# A nanobody against a PadR family regulator

An arginine sat on a strand at the target site, beside a tryptophan, between a stretch of loop and an arginine-bearing helical face. The target was a PadR family transcriptional regulator from Bacillota, possibly one domain of it, and the binder was a 113-residue nanobody.

Target: MHRSGRIIELSLLTLLRKDDGYGYKLANDLIMYNLIDKSVNIGVIYRALRNLENKGFINSYWEDNDNGPNKRIYRINEKGVIEINHMLELLKERRKHIDTIINLNSNLED

Starting nanobody: QVQLQESGGGLVQAGGSLRLSCAASGNTDGIFDMGWYRQAPGKEREFVAAIYDNGNTKYADSVKGRFTISRDNAKNTVYLQMNSLKPEDTAVYYCASLEPYYWGQGTQVTVSS

The two are predicted to dock like this:
């Protein structure tokens, strides 16, 4: 899995932990929180949602719509919440390594 | 990038049948739910039918019992079987991915009385 793809997946799980959501709403929320760049193709977001569903971390259900197709809504499940905790620990470890590099460079300035 | 290409449109007499096809190509990984819309001249595009990745379907009231949507995932193709056609079914028919939304270029269906 591409490294940015894993950050997108964690971000989607985090948003879904707060509330169920439609794909376009989730994509907009990712932009609003500065978790992805505006330029990211919407297809990338939907592929991430499919991957999360295939891995068993989220489910989808349909909301009735009288004037068109039913809307697909995504919902995180218990396995997805456990996966958030796992991914957060990995991310915290990376943050420590990044902080070490930044601090080493700060000690070298003037 | 996704391309949707419709085929099977044409001229048919009222009471007749047509089968429309929509072939999807390109980066289709994130496409799960598909549908058909139609647009008569001077009118807004309207929903006709949808098929979801769980196999469920939905139809506009105006076509229930006459139209059937189906899909062949091995061919990345969605079909619309249109039976008992009426002049009111005359329109350009568009294939669509539902989320994310991608649109085909449309195929003309003309039903003569």

Numbering runs sequentially along each chain, without an antibody scheme. Every structure and effect described here was computed by a model rather than measured. Each mutant was built on the current lead, the best design up to that point, and compared with it.

## 1. D33→S/P100→W

Introducing D33→S/P100→W decreased the binder's predicted affinity. In CDR1, D33 had formed a salt bridge with the target's R72, whereas serine rested against its W62. In CDR3, tryptophan kept proline's contacts with target I42 and Y46 and added G23. The pose shifted, and binder D53 lost its salt bridge to target R50, so either replacement could have been responsible.

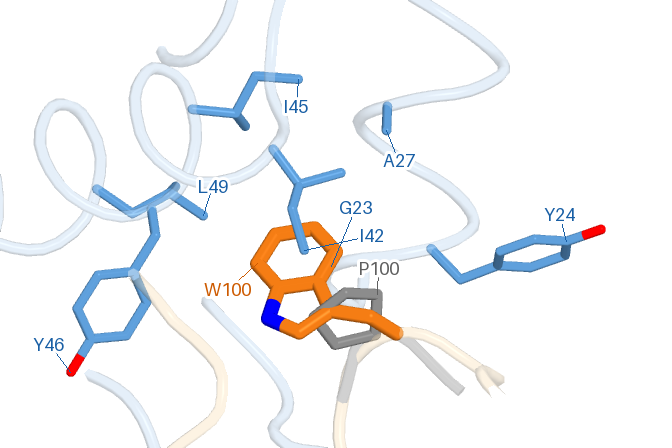
P100→W near target G23, I42 and Y46, with the old binder laid onto the new pose, the old side chain gray, the new one orange and the target blue. Throughout, dashed lines are the polar contacts of just the one model drawn; a bond that most other predictions lack is treated as absent in the text.

## 2. Y52→F/Y101→T

Y52→F/Y101→T was predicted to make the binder less potent than the current lead, still the starting design. Phenylalanine in CDR2 lay against target W62 and N70 as tyrosine had, but lost the hydrogen bond to the N70 backbone. Position 101 in CDR3 only grazed the target either way, making the missing hydroxyl at 52 the likelier cause.

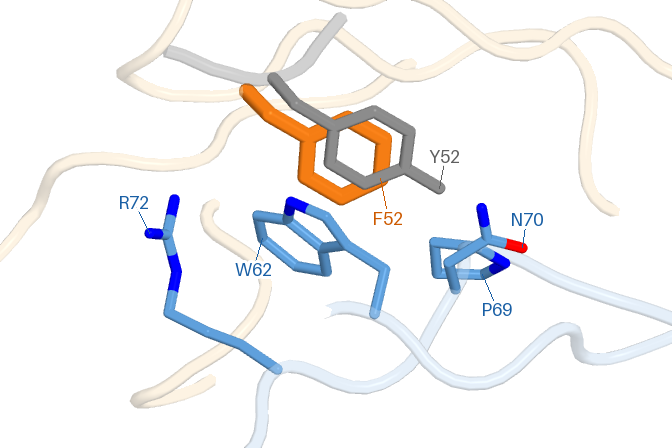
Y52→F beside target W62 and N70.

## 3. G30→Y/K58→N

Applied to the current lead, G30→Y/K58→N was roughly neutral for predicted binding and was not kept. Tyrosine in CDR1 settled against target G43, Y46 and R47, where glycine had made little contact. In CDR2, K58 had hydrogen-bonded to target N65, G68 and N70; the shorter asparagine retained only the G68 backbone bond. Gain and loss may have cancelled.

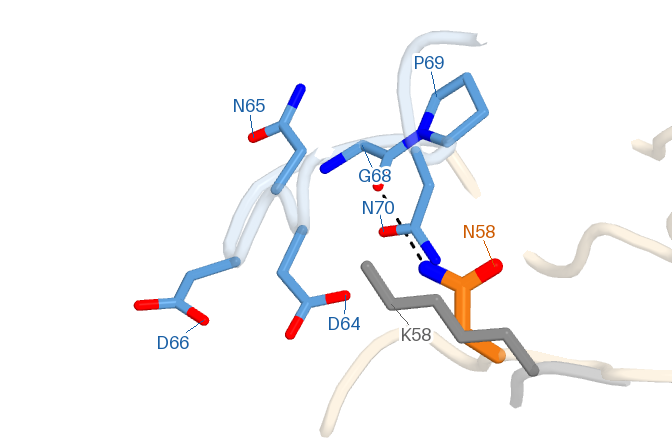
K58→N near target N65, G68 and N70.

## 4. K58→Y/P100→G

Carrying K58→Y/P100→G, the binder was severely impaired in predicted binding and could not be placed reliably on the target. Tyrosine removed the amine that had bonded to the target's loop, while glycine removed the rigid ring lying against target I42 and Y46. Either loss might have mattered.

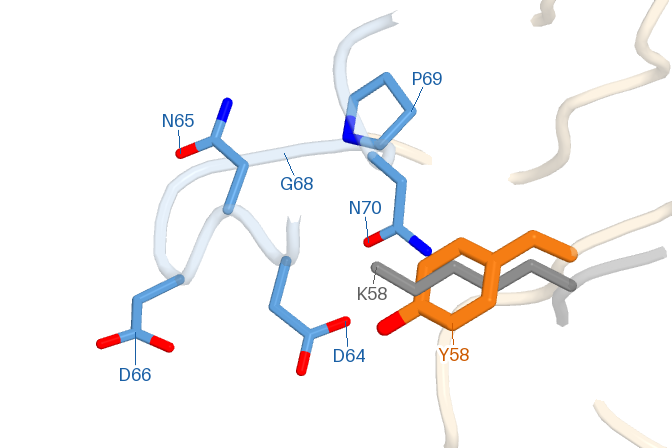
K58→Y with target N65, G68, P69 and N70.

## 5. F32→M/Y52→W

The F32→M/Y52→W mutant was predicted to bind less strongly than the current lead. Methionine in CDR1 preserved the contact with target R50. Tryptophan added contact with target P69 but lacked tyrosine's bond to the N70 backbone, and binder D53 lost its salt bridge to R50. A larger ring apparently did not make up for these polar contacts.

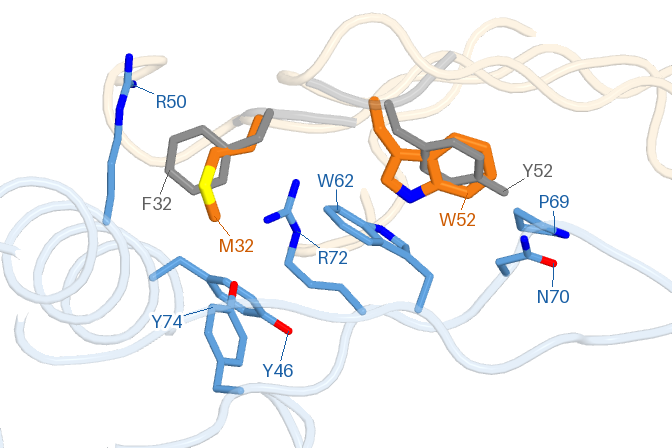
F32→M/Y52→W among target R50, W62, P69 and N70.

## 6. Y52→L/Y102→W

Introducing Y52→L/Y102→W sharply decreased predicted affinity and left no dependable model of the complex. Leucine offered neither an aromatic ring for target W62 nor a hydroxyl for N70. Y102 in CDR3 had only brushed target N41, I42 and G43, though a bulkier tryptophan there could also have interfered.

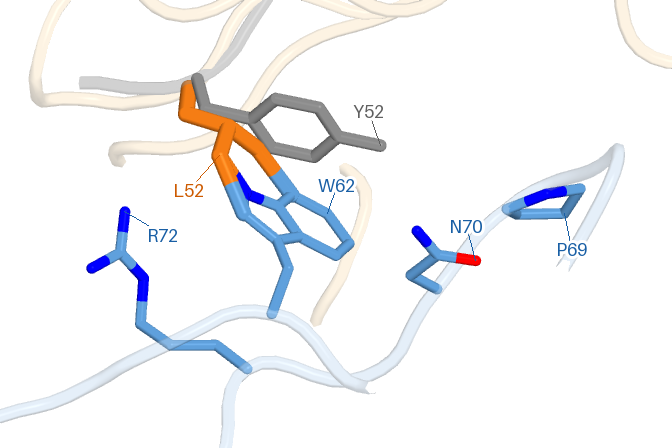
Y52→L with target W62 and N70.

## 7. D33→E/P100→Q

D33→E/P100→Q was expected to make the binder far less potent, and its placement was uncertain. Glutamate kept the charge that had paired with target R72 but lengthened the side chain, while glutamine put a flexible polar group where proline had met target I42 and Y46. Conserving the charge was not enough in this pairing.

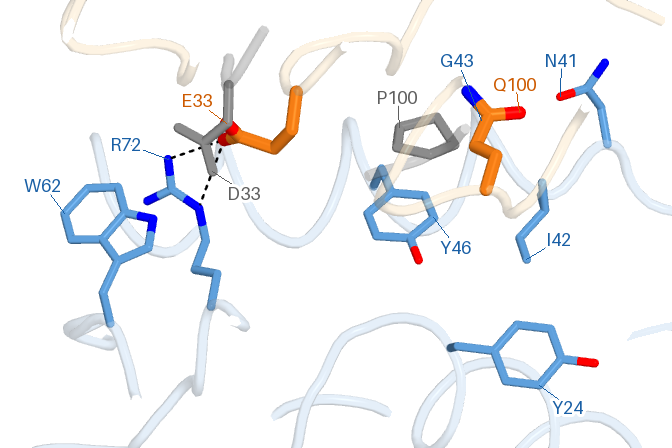
D33→E/P100→Q with target I42, Y46 and R72.

## 8. F32→Y/D53→W

Applied to the current lead, F32→Y/D53→W strongly disfavored predicted binding, with no trustworthy pose. D53 in CDR2 had formed salt bridges with target R50 and R72. Exchanging it for a large neutral ring seemed more disruptive than adding a hydroxyl at 32, although the two were not tested apart.

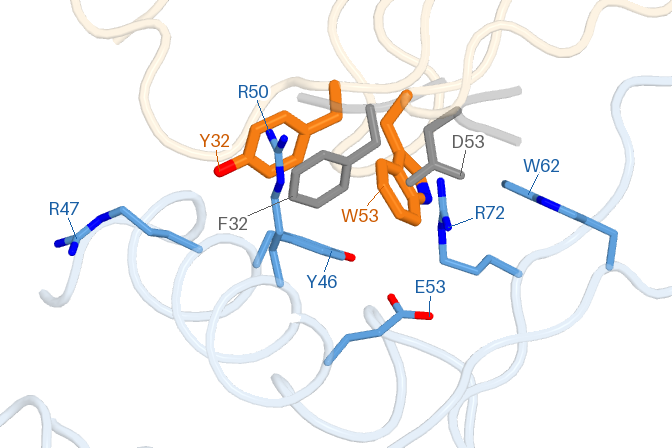
F32→Y/D53→W with target R50 and R72.

## 9. D29→W/D33→E

Carrying D29→W/D33→E, the binder was greatly impaired in modelled binding and had no well-defined position. Tryptophan removed a CDR1 acid lying against target R47. Both mutants bearing E33 had fared badly, suggesting that glutamate's extra length suited target R72 poorly, though each carried a second replacement.

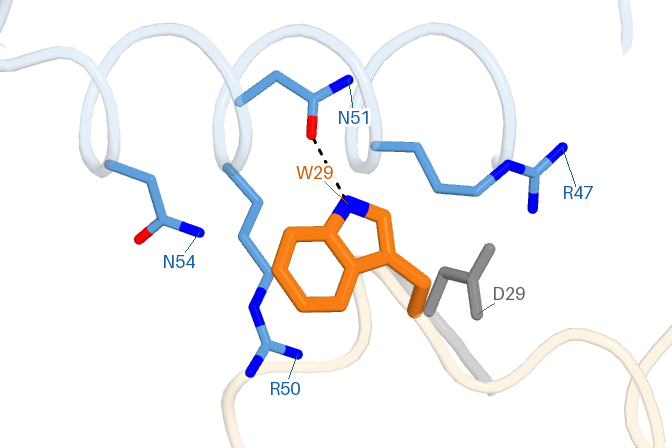
D29→W near target R47 and R50.

## 10. G30→I/F32→W

The G30→I/F32→W mutant was predicted to bind more strongly and became the current lead. Isoleucine leaned against target R47, which glycine had hardly reached, and tryptophan extended phenylalanine's contact with R50 to include R72. Arginine's carbon chain and flat charged group can suit aliphatic and aromatic partners, respectively. Binder D29 also gained a salt bridge to R47, and Y101 met target Y24, but both contacts had appeared in poorer mutants too.

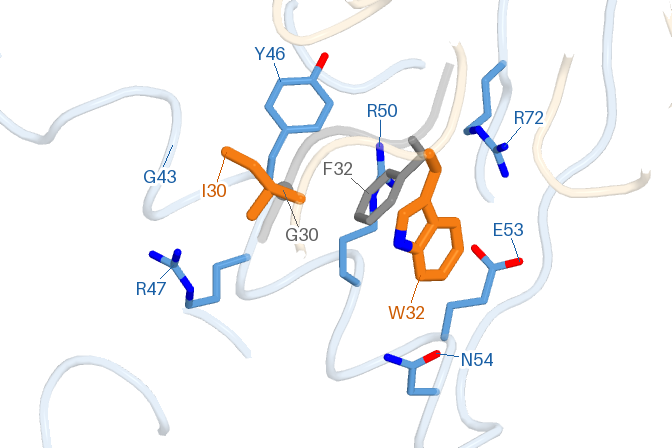
G30→I/F32→W beside target R47, R50 and R72.

## 11. I30→F/D33→S

Introducing I30→F/D33→S into the new lead decreased its predicted affinity. Phenylalanine spread beyond target R47 to G43 and R50, but serine gave up the R72 salt bridge, and binder D29 lost its own to R47. Binder E99 picked up contacts with R72, which apparently did not compensate for the lost charge pairs.

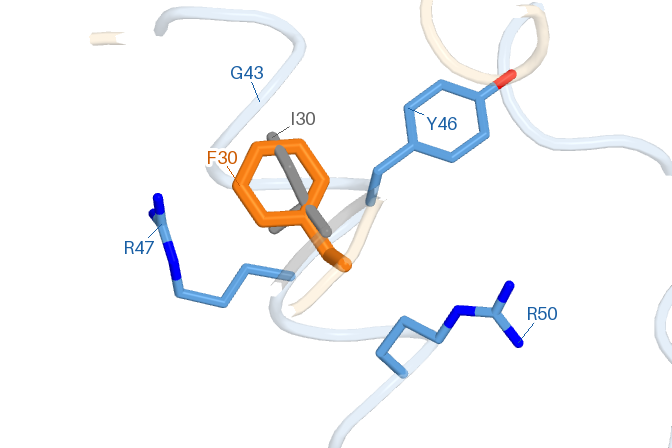
I30→F beside target G43, R47 and R50.

## 12. W32→N/A50→G

W32→N/A50→G was predicted to leave the binder about as potent, and the lead stayed unchanged. Asparagine traded tryptophan's contact with the target arginines for a hydrogen bond to R50, while glycine in CDR2 shed a marginal contact with target P69. Binder D33 and D53 gained contacts with target W62, perhaps offsetting the lost ring.

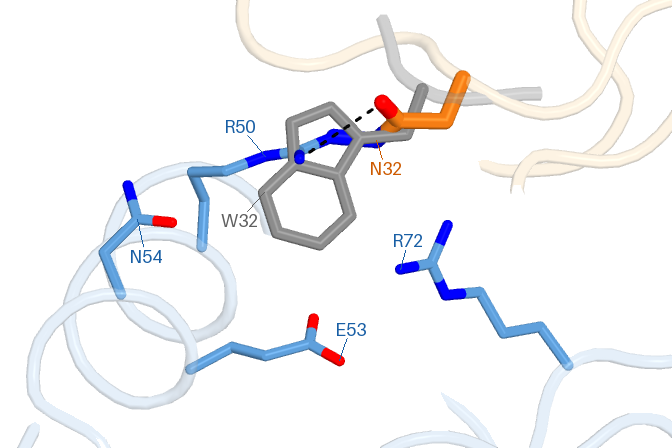
W32→N near target R50 and R72.

## 13. D29→Q/W32→K

Applied to the current lead, D29→Q/W32→K was about neutral for predicted binding and was set aside. Glutamine lost the salt bridge to target R47. Lysine lay along target R50 and R72, bringing like charges together, but formed a salt bridge with target E53 that may have balanced those costs.

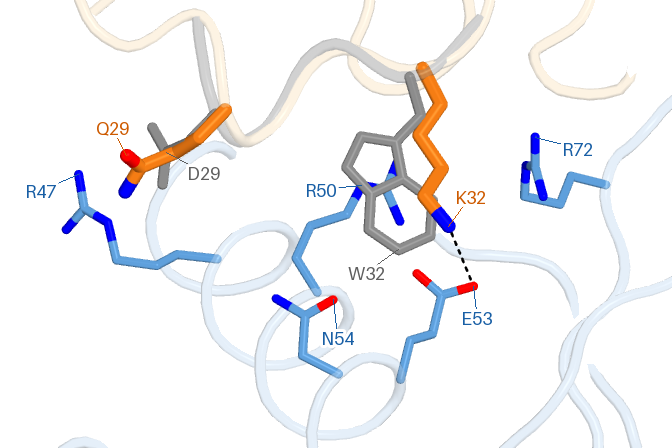
D29→Q/W32→K among target R47, R50, E53 and R72.

## 14. D53→L/L98→T

Carrying D53→L/L98→T, the binder was impaired in predicted binding. Leucine could not pair with target R72 as aspartate had, and scarcely reached it. Threonine in CDR3 kept leucine's contact with target P69, and binder K58 gained a salt bridge to target D64. Losing a polar partner for R72 was the more plausible cause.

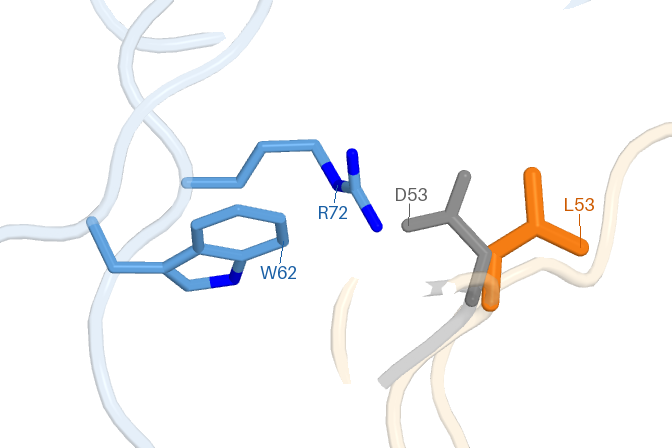
D53→L near target W62 and R72.

## 15. I30→V/W32→Y

The I30→V/W32→Y mutant was predicted to bind less strongly than the current lead. Valine still met target R47 and added G43. Tyrosine touched target R50 but not R72, and binder Y101 lost contact with target Y24. Since N32 had also lacked the R72 contact with little apparent cost, the contacts did not fully explain this drop.

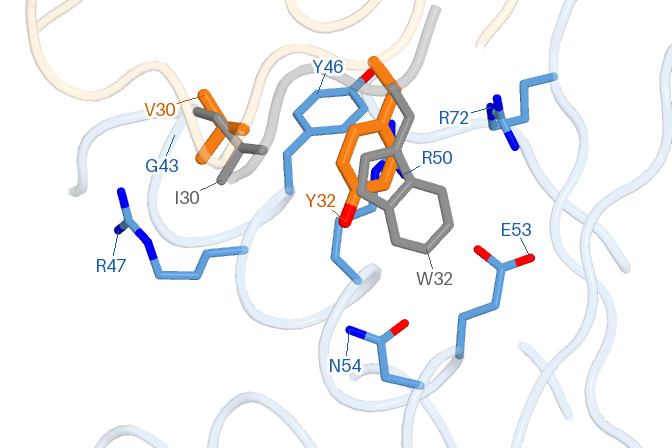
I30→V/W32→Y beside target G43, R47 and R50.

## 16. N54→W/E99→Y

Introducing N54→W/E99→Y greatly decreased predicted affinity, and no convincing complex emerged. In CDR2, N54 had rested against target W62; in CDR3, E99 had hydrogen-bonded to target Y46. Two large rings may have crowded spaces suited to slimmer polar side chains.

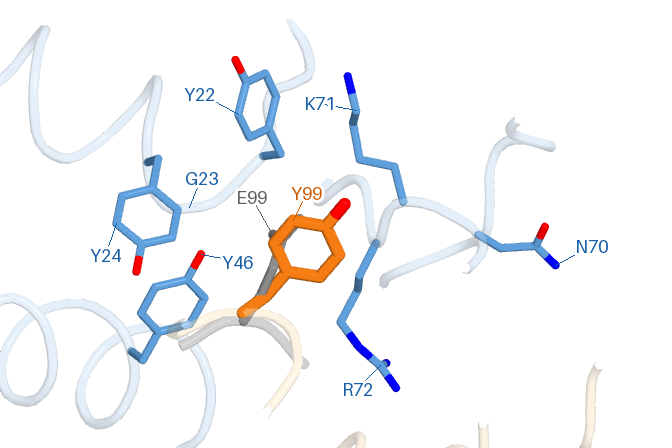
E99→Y with target Y24, Y46 and R72.

## 17. D53→N/N54→K

D53→N/N54→K was predicted to make the binder more potent, and both replacements entered the current lead. Asparagine exchanged the salt bridge to target R72 for a hydrogen bond, while lysine maintained the contact with target W62. Position 53 therefore seemed to need polarity more than charge, although these contacts did not explain the gain.

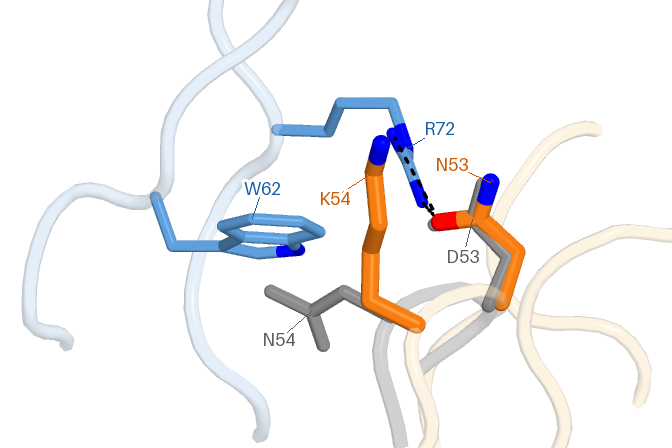
D53→N/N54→K beside target W62 and R72.

## 18. D33→F/P100→G

Applied to the current lead, D33→F/P100→G heavily disfavored predicted binding and yielded no credible pose. Phenylalanine removed the acid facing target R72, and glycine probably loosened CDR3 while giving up proline's contact with target I42 and Y46. Their separate effects could not be distinguished.

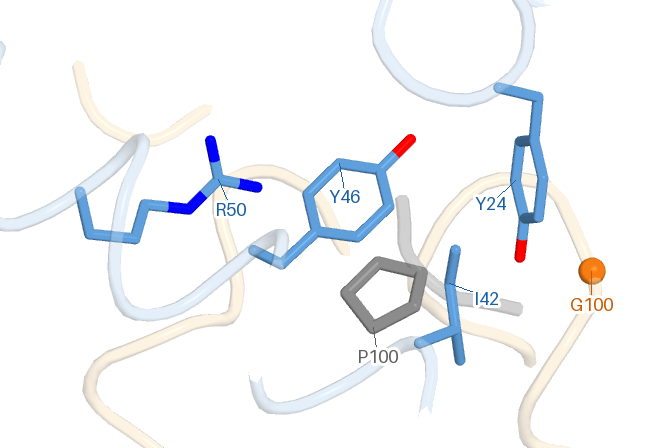
P100→G near target I42 and Y46, with the mutant laid onto the earlier design's pose.

## 19. K54→N/E99→D

Carrying K54→N/E99→D, the binder was improved in predicted binding and became the current lead. The restored asparagine touched target W62, as lysine had. Aspartate kept glutamate's hydrogen bonds to target Y46 and R50, the latter through the binder's backbone, and added one to Y74. Binder I30 gained contact with Y46, while P100 lost I42. The shorter acid may have fitted better between the two tyrosines, though the reversion could also have contributed.

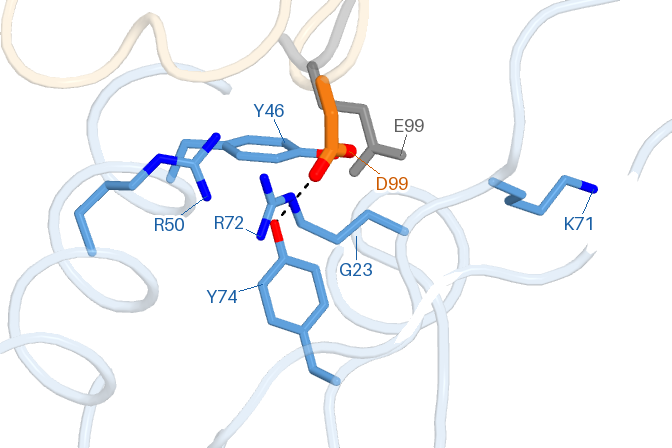
E99→D among target Y46, R50 and Y74.

## What the predictions favor

The best design overall came from mutant 19 and carried G30→I/F32→W/D53→N/E99→D. Its interface was modelled with confidence, and its predicted binding was far better than that of the start.

Final nanobody: QVQLQESGGGLVQAGGSLRLSCAASGNTDIIWDMGWYRQAPGKEREFVAAIYNNGNTKYADSVKGRFTISRDNAKNTVYLQMNSLKPEDTAVYYCASLDPYYWGQGTQVTVSS

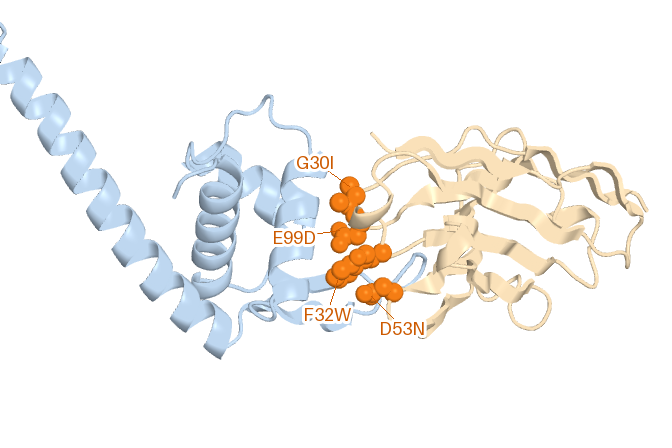
The final complex, with the target pale blue, the binder pale orange and side chains that differ from the start as orange spheres.

Because replacements came in pairs, preferences at single positions remained inferences. Around the target's R72, the predictions favored aspartate at binder position 33 and a small polar partner, asparagine or aspartate, at 53. They also favored keeping Y52, with its ring against target W62 and a hydrogen bond to the N70 backbone. Binder F47, K58 and L98 covered the neighboring target loop, with K58 supplying hydrogen bonds.

Along the target's helical face, the predictions favored isoleucine at 30 against R47 and tryptophan at 32 against R50, although mutants with asparagine or lysine at 32 held level. Binder D29 paired with R47 but appeared dispensable. In CDR3, the favored arrangement was a short acid at 99, bonding to target Y46 and Y74, followed by proline against Y24 and Y46.

The predictions argued against replacing D33, Y52 or P100, since every mutant that did so fell behind. They also discouraged nonpolar residues at 53 and large aromatics at 29, 54, 58 and 99. Added bulk seemed most useful against the target's helical arginines, provided the polar contacts around it survived.